# Mutating a minibinder against GcvH

Our target was GcvH, a glycine cleavage system protein from Aliiroseovarius sp.

Target sequence: MTTYYSEEHEWITVEGDTATLGITQHAADQLGEIVFVEQRDQGDEFEKGEEIGVIESVKAASEIYAPLDCEVIEVNGTLEETPGALNESPEGDAWIYKIKLNDLSQLDDLMDLDGYKALIG

Starting binder sequence: SEEVDREILRLAEIAADSSLPKGERKGAKRELIRLLKEHYTEEQVLEMSKLVSRYIVDPVSEEEKKEFMEKMREALKKAREEMERAARQ

Structure prediction before any mutation:
């Protein structure tokens, strides 16, 4: 399993042709107290760069973007009742989607952890 | 204001109405949160949004809807009184 990062502060952990997707701890910290998450549905398909969700905090809103071409295969249902889990465990229990990857070569455009750390300073 | 609170309560009732399509309920929930953010303090928004998240699930029973609406009315009244008190300072 390998974890990649986008410039839009998404992470994906890839195993084969599937991945788990969420936002980074940095993004969650920048948003503040998260109060609402708009999630798409199982079976929805997206191209790289398309909006696939919205996170609302008490002070801000942030779109979630598809880091690569994908299909949503599972939605984390606990975020509807407990959106604040994204503040506590955004890179663990508060994953947002499980996705199917349509073009694994697109991983070449994403960063590893060291690259992401350099991006956020 | 009293007009904003009435709109917030209207949206809350839609969001809690399991007889309505999920898309309409989700849209009402998002607009409800947006109005809270626009008109109340961050602390008040956090408190009221926790009520929304706790109750506005799929489905919501009629008993849960009644309880939610009562709690939302109380929370809005409390928040308005706090802001009016602060404005008199």
């Amino acid at each position: 399993m390998t974890t990649y990062y986008s410039e839009e502060h998404e992470w994906i952990t890839v195993e084969g042709d599937t991945a788990t997707l969420g936002i980074t701890q940095h993004a969650a910290d920048q948003l503040g107290e998260i109060v609402f998450v708009e999630q798409r549905d199982q079976g929805d398909e997206f191209e790289k760069g398309e909006e696939i969700g919205v996170i609302e905090s008490v002070k801000a809103a942030s779109e979630i973007y598809a880091p690569l071409d994908c299909e949503v295969i599972e939605v984390n249902g606990t975020l509807e009742e407990t959106p604040g889990a994204l503040n506590e465990s955004p890179e663990g229990d508060a994953w947002i989607y499980k996705i199917k990857l349509n073009d694994l070569s697109q991983l070449d455009d994403l960063m590893d952890l060291d690259g992401y750390k350099a991006l956020i300073g | 204001s009293e007009e904003v609170d009435r709109e917030i309560l209207r949206l809350a009732e839609i969001a809690a109405d399991s007889s309505l399509p999920k898309g309409e309920r989700k849209g009402a929930k998002r607009e409800l949160i947006r109005l809270l953010k626009e008109h109340y303090t961050e602390e008040q928004v956090l408190e009221m949004s926790k009520l929304v998240s706790r109750y506005i699930v799929d489905p919501v029973s009629e008993e849960e809807k009644k309880e939610f609406m009562e709690k939302m009315r109380e929370a809005l009244k409390k928040a308005r009184e706090e802001m009016e008190r602060a404005a008199r300072q």

Every structure and binding outcome here was computed, with no affinity measurement behind it.

## Round 1: S53N

We began on the binder's third helix, where S53 rested against the target's E81, and the serine became asparagine. Predicted binding was greatly improved, and this became our working design.

N53 still touched target E81, but it also reached target P83 and hydrogen-bonded to the target backbone at V35. The longer amide probably spanned a gap that serine could not.

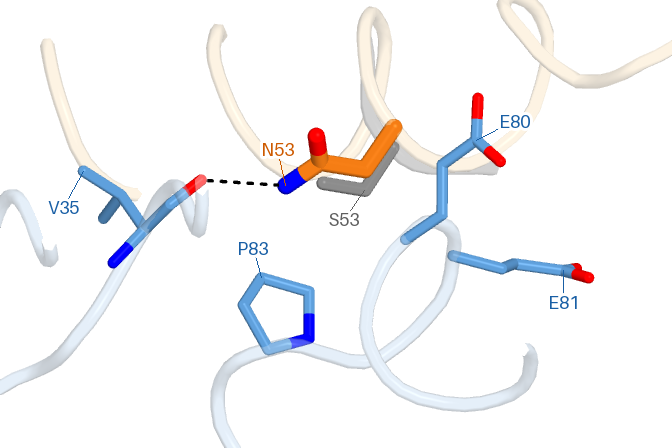
S53N beside target V35, E80, E81 and P83, with the old side chain gray, the new one orange and target residues blue. Throughout, dashed lines are the polar contacts of just the one model drawn; some don't hold up in repeat predictions, and the text doesn't count them.

## Round 2: K26Y, R30E, L46R, N53H

Next, four mutations arrived together. Binder K26 had paired with target D41, R30 with target E38 and E56, L46 had touched target E33, and N53 had held its new backbone bond.

Predicted binding was far weaker, and no reliable pose emerged. Facing two target glutamates with another glutamate plausibly hurt, though any of the four could have contributed.

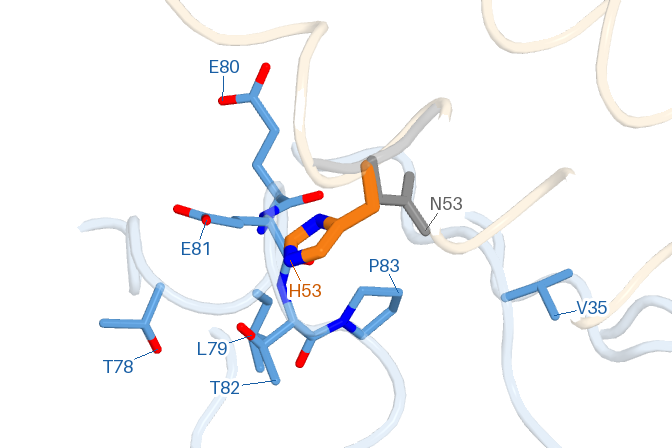
N53H laid onto the earlier pose, near target V35 and T78 through P83.

## Round 3: K29R, I33L, K37R, S49E

Here binder K29 and I33 lay against target F36, K37 formed a salt bridge with target E56, and S49 touched target V35. Replacing all four was predicted to diminish binding sharply.

The binder could not be placed with confidence. Three mutations were chemically conservative, so either shape mattered closely or the new glutamate suited a valine neighbor poorly, or perhaps both.

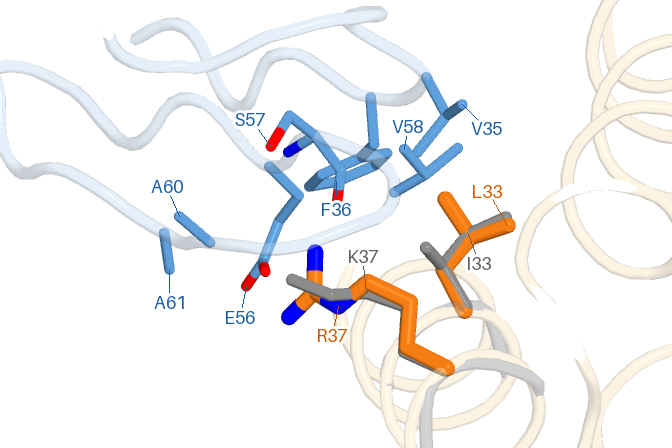
K37R and I33L laid onto the earlier pose, with target residues including F36, E56 and S57.

## Round 4: D58N

Binder D58, in a loop, had no lasting contact with the target. With asparagine there, predicted binding was essentially unchanged, and we kept aspartate. N58 found no steady partner either, which probably explained why losing the charge mattered so little.

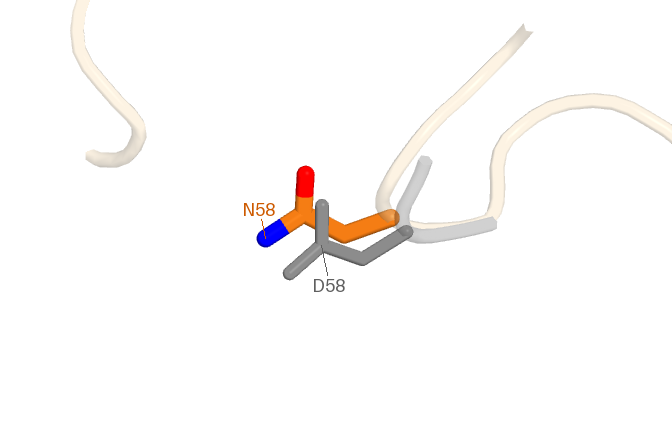
D58N, with no target residue near enough to draw.

## Round 5: K29A, L46V, I56S, V57A

Now four binder side chains shrank. K29 had touched target F36 and bonded to the backbone of target E80, which I56 only grazed. L46 had met target E33, and V57 target E81. Predicted binding was stronger, and all four entered the working design.

A29 only brushed target F36 and S56 had no steady partner, while V46 kept target E33 and A57 met target E80 and E81. Elsewhere, binder K22 gained a salt bridge to target E80 and K37 reached target V58, although K26 lost target D41. Smaller side chains may have let the helices settle differently, but no single mutation could take the credit.

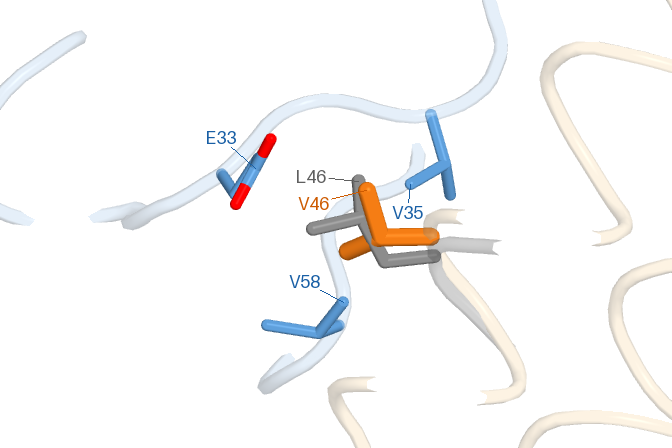
L46V with target E33, V35 and V58.

## Round 6: N53Y

We returned to binder N53, bonded to the backbone of target V35 and nestled against target E81 and P83. Tyrosine here left predicted binding greatly reduced, with no dependable pose. The ring was probably too bulky for the space and unable to reproduce the amide's hydrogen bond.

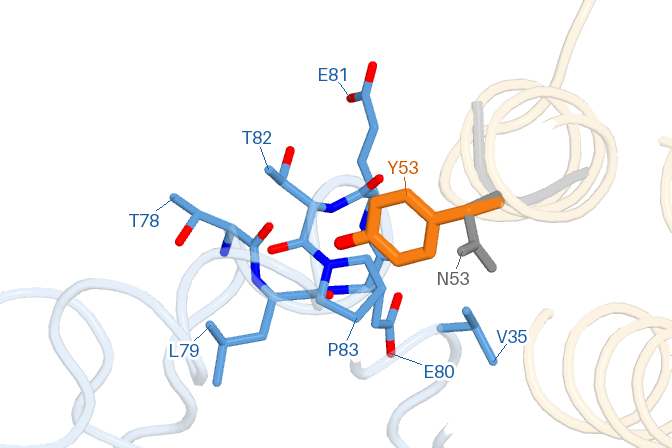
N53Y laid onto the earlier pose, beside target V35 and T78 through P83.

## Round 7: K26R, R30Y, N53E, A57S

Binder K26 and R30 both leaned on target F36, with R30 also bridging target E38 and E56. N53 held target V35, and A57 touched target E80 and E81. Together, these mutations were predicted to diminish binding greatly.

R26 touched target F36 and E80, Y30 hydrogen-bonded to target E56, and S57 to target E80. E53, however, kept only target P83. The new contacts apparently could not repay the lost salt bridges and backbone bond.

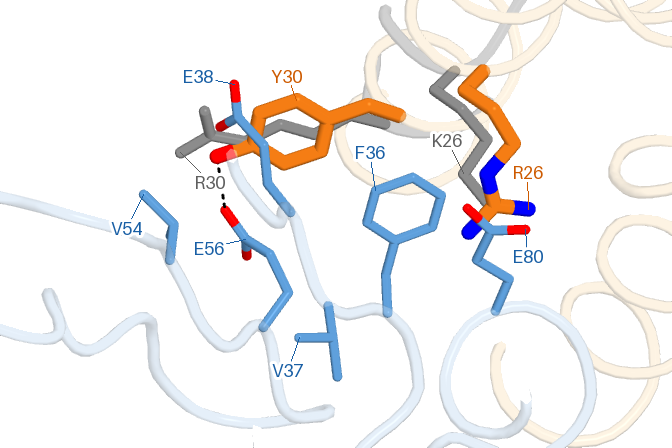
R30Y and K26R with target F36, V37, E38, V54, E56 and E80.

## Round 8: K26R

Then K26R came alone, replacing a binder lysine that rested on target F36. It was predicted to boost binding, and we carried it forward.

R26 kept that contact, reached target E80 and hydrogen-bonded to the backbone of target V37, while binder K37 lost its bond to target A60. Arginine's longer reach and extra hydrogen-bond donors likely helped. In the previous round, its companions had hidden that benefit.

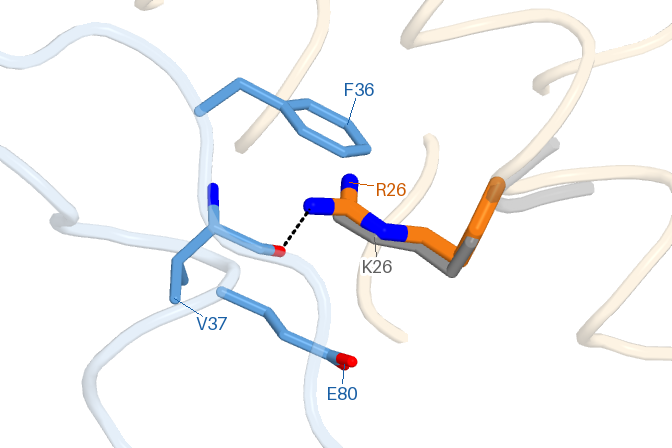
K26R with target F36, V37 and E80.

## Round 9: R26K, A29D, R30L, E42H

This round changed both binder arginines lying on target F36, along with A29, which skimmed that ring, and E42, which touched target V58. Predicted binding was much weaker.

No trustworthy pose remained to inspect. Still, R26K undid the previous gain, and leucine could not make R30's salt bridges, so both were reasonable suspects.

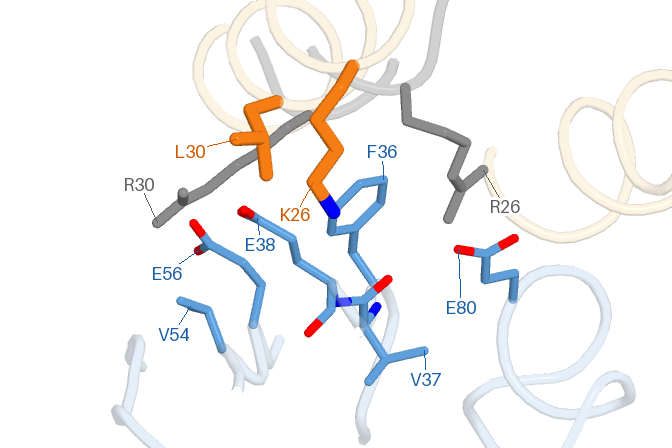
R30L and R26K laid onto the earlier pose, with target residues including F36, E38 and E56.

## Round 10: R34D, K37I, E42R, N53D

Binder R34 and K37 both paired with target E56, E42 touched target V58, and N53 held target V35. With all four mutated, predicted binding was sharply reduced.

The binder adopted a different pose. R42 now paired with target E38 and E56, I37 met target V35 and P83, D53 met target V58, and D34 had no steady partner. Removing two positive charges from the second helix may have helped dislodge the earlier arrangement.

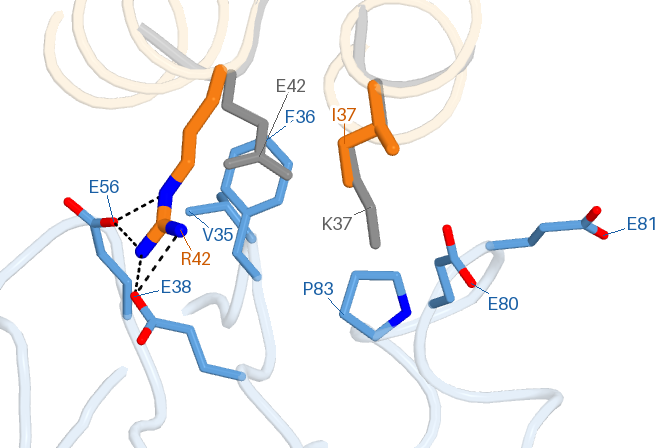
K37I and E42R with the old binder laid onto the new pose, near target residues including V35, E38, E56 and P83.

## Round 11: K22T, R30V, R34F, A57G

Here binder K22 paired with target E80, R30 with target E38 and E56, and R34 with target E56, while A57 lay against target E80 and E81. The mutations left predicted binding far weaker.

V30 touched target F36 and E38, and the G57 backbone bonded to target E80, but T22 only grazed target D41 and F34 found no lasting partner. Binder R26 also left target F36 for a salt bridge to target D41. Losing three positive side chains against this acidic surface was the likely cost.

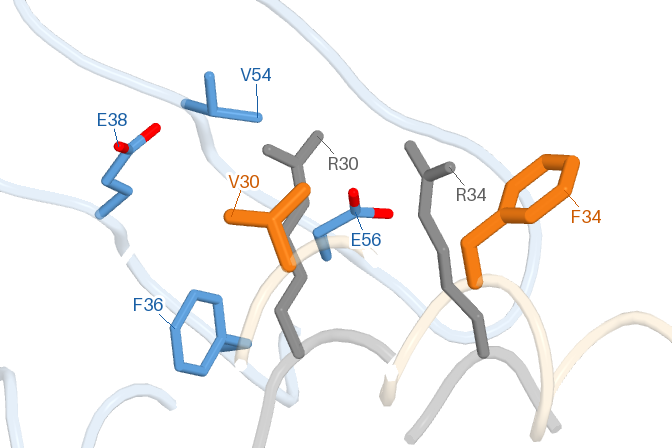
R30V and R34F with target F36, E38, V54 and E56.

## Round 12: A29S, E42D, V46A, A57F

Binder A29 brushed target F36, E42 met target V58, V46 met target E33, and A57 met target E80 and E81. This combination was predicted to diminish binding greatly.

S29 touched target F36 and D42 kept target V58, but A46 made only glancing contacts and F57 kept only target E80. Binder R26 again moved from target F36 and E80 toward target D41. The bulky F57 or the shortened A46 may have altered the fit, though the contacts did not clearly explain so large a loss.

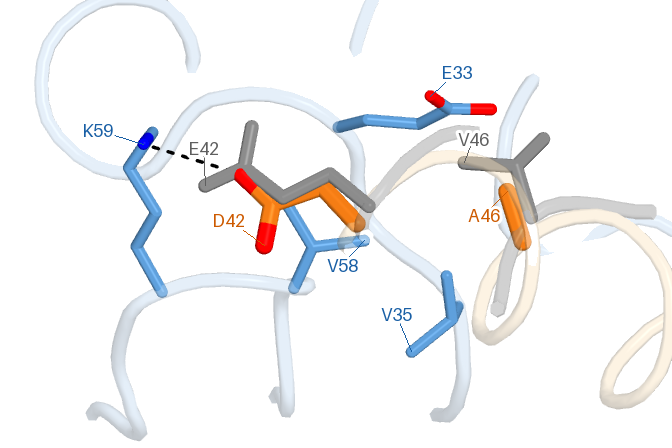
V46A and E42D with target E33, V35, V58 and K59.

## Round 13: K37E, V46K, N53R, A57S

Binder K37 engaged target E56, S57 and V58, V46 touched target E33, and N53 and A57 shared target E81. After these mutations, predicted binding was much weaker and the pose was uncertain. Charge reversal beside target E56 and crowding at binder position 53 were both plausible causes.

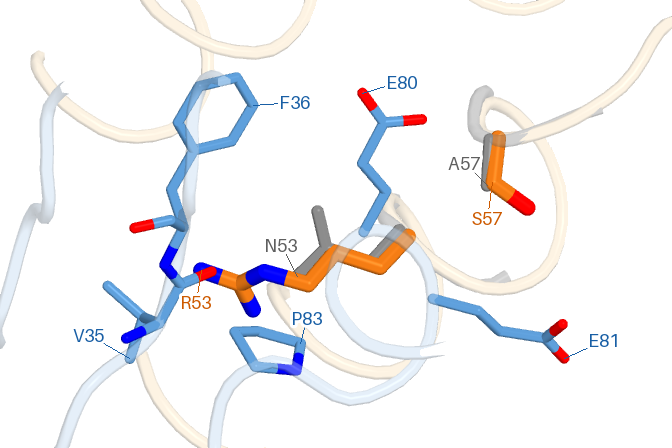
N53R and A57S laid onto the earlier pose, with target V35, F36, E80, E81 and P83.

## Round 14: N53Y

Tyrosine came up again, now in a working design carrying R26, where N53 still contacted target V35, E81 and P83. Predicted binding was once more greatly reduced, without a convincing pose. The added arginine contacts apparently could not compensate for replacing this asparagine with a ring.

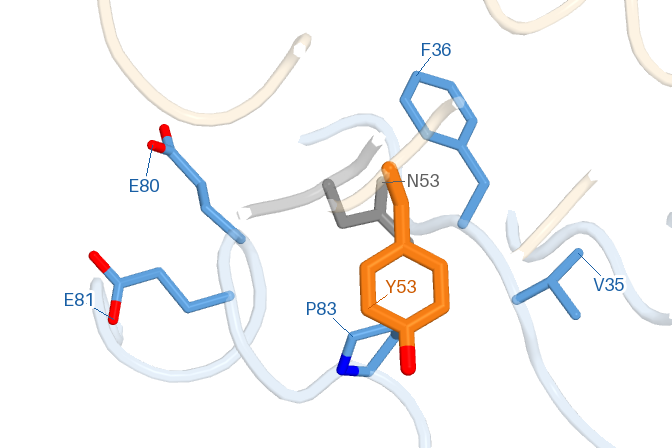
N53Y with target V35, F36, E80, E81 and P83.

## Round 15: R26Q, R34K, E42D, N53P

Binder R26 and N53 bonded to the target backbone at V37 and V35, respectively, while R34 paired with target E56 and E42 touched target V58. Predicted binding was reduced.

The pose shifted, with Q26 bonding to the backbone of target Q39 and binder K22 trading target E80 for D41. D42 kept target V58, K34 scarcely reached target E56, and P53 and A57 lost their hold. Proline has no hydrogen-bond donor and disturbs helices, so it may have released that end of the interface.

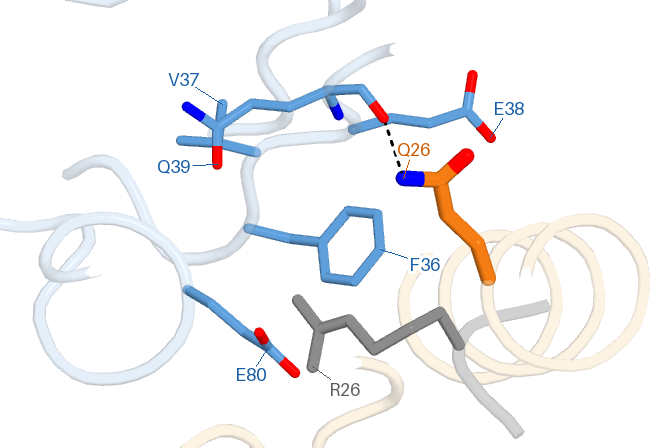
R26Q with target F36, V37, E38, Q39 and E80.

## Round 16: R34E

This mutation reversed the charge of binder R34, a salt-bridge partner of target E56. Predicted binding was about the same, and arginine stayed.

E34 lay against target E56 despite their like charges, so the contacts alone did not explain the result. Perhaps binder R30 and K37 already satisfied that glutamate.

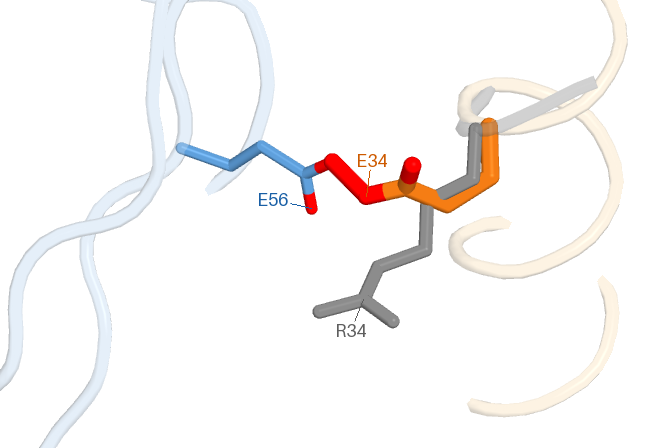
R34E with target E56.

## Round 17: E42K

Another reversal followed at binder E42, which rested on target V58. Predicted binding was effectively unchanged, and we retained glutamate. K42 touched the same valine, suggesting that this contact relied on the side chain's carbon stem more than its charge.

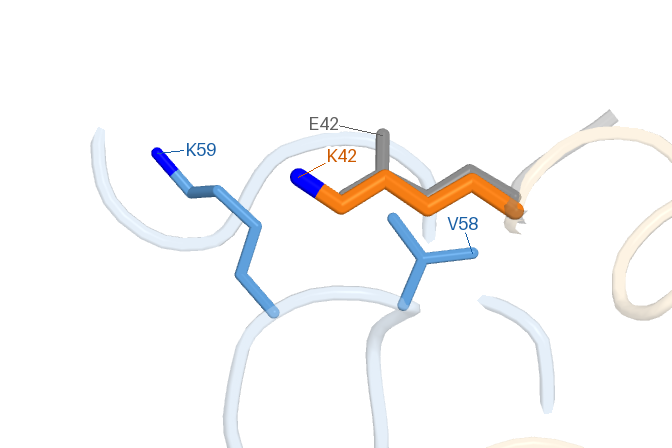
E42K with target V58 and K59.

## Round 18: R26V, R30Y, R34K, N53L

Binder R26 and R30 lay on target F36, R30 and R34 paired with target E56, and N53 bonded to target V35. Mutating all four made predicted binding far weaker, and the binder had no reliable placement. Valine and leucine side chains cannot hydrogen-bond and tyrosine lacks arginine's charge, so several polar anchors probably vanished together.

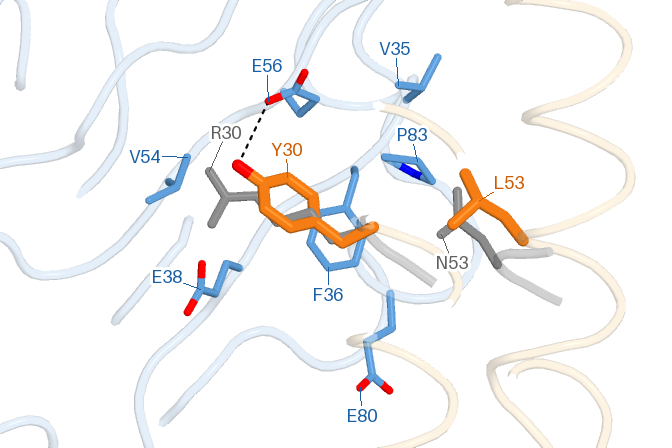
R30Y and N53L with target residues including V35, F36, E38, E56 and P83.

## The final design

The best design overall was the working design from round 8, carrying K26R, K29A, L46V, S53N, I56S and V57A. Its predicted binding was far stronger than at the start, and its interface was modelled with confidence.

Final binder sequence: SEEVDREILRLAEIAADSSLPKGERRGAARELIRLLKEHYTEEQVVEMSKLVNRYSADPVSEEEKKEFMEKMREALKKAREEMERAARQ

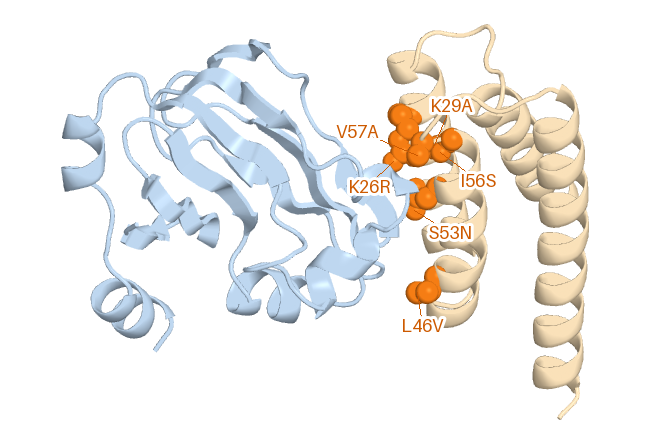
The final complex, with the target pale blue, the binder pale orange and side chains that differ from the start as orange spheres.

## What GcvH wanted from a binder

The predictions favored hydrogen bonds to the backbone of the target strand around F36. The clearest evidence came from two single mutations: asparagine at binder position 53, reaching target V35, and arginine at 26, reaching target V37 while lying on target F36.

They also favored positive side chains facing the target's glutamates. Binder R30 paired with target E38 and E56, K37 with target E56, and K22 with target E80. Around these, I33 rested on target F36 and S49 on target V35, and the smaller A29, V46, S56 and A57 were favored as a set. All these positions changed only in groups, so their individual importance remained an inference. By contrast, positions 34 and 42 each tolerated a charge reversal.

What the predictions disfavored most clearly was tyrosine at binder position 53. Every combination that replaced N53, R30 or K37 also weakened predicted binding, even when new contacts appeared, so those were the residues to preserve first.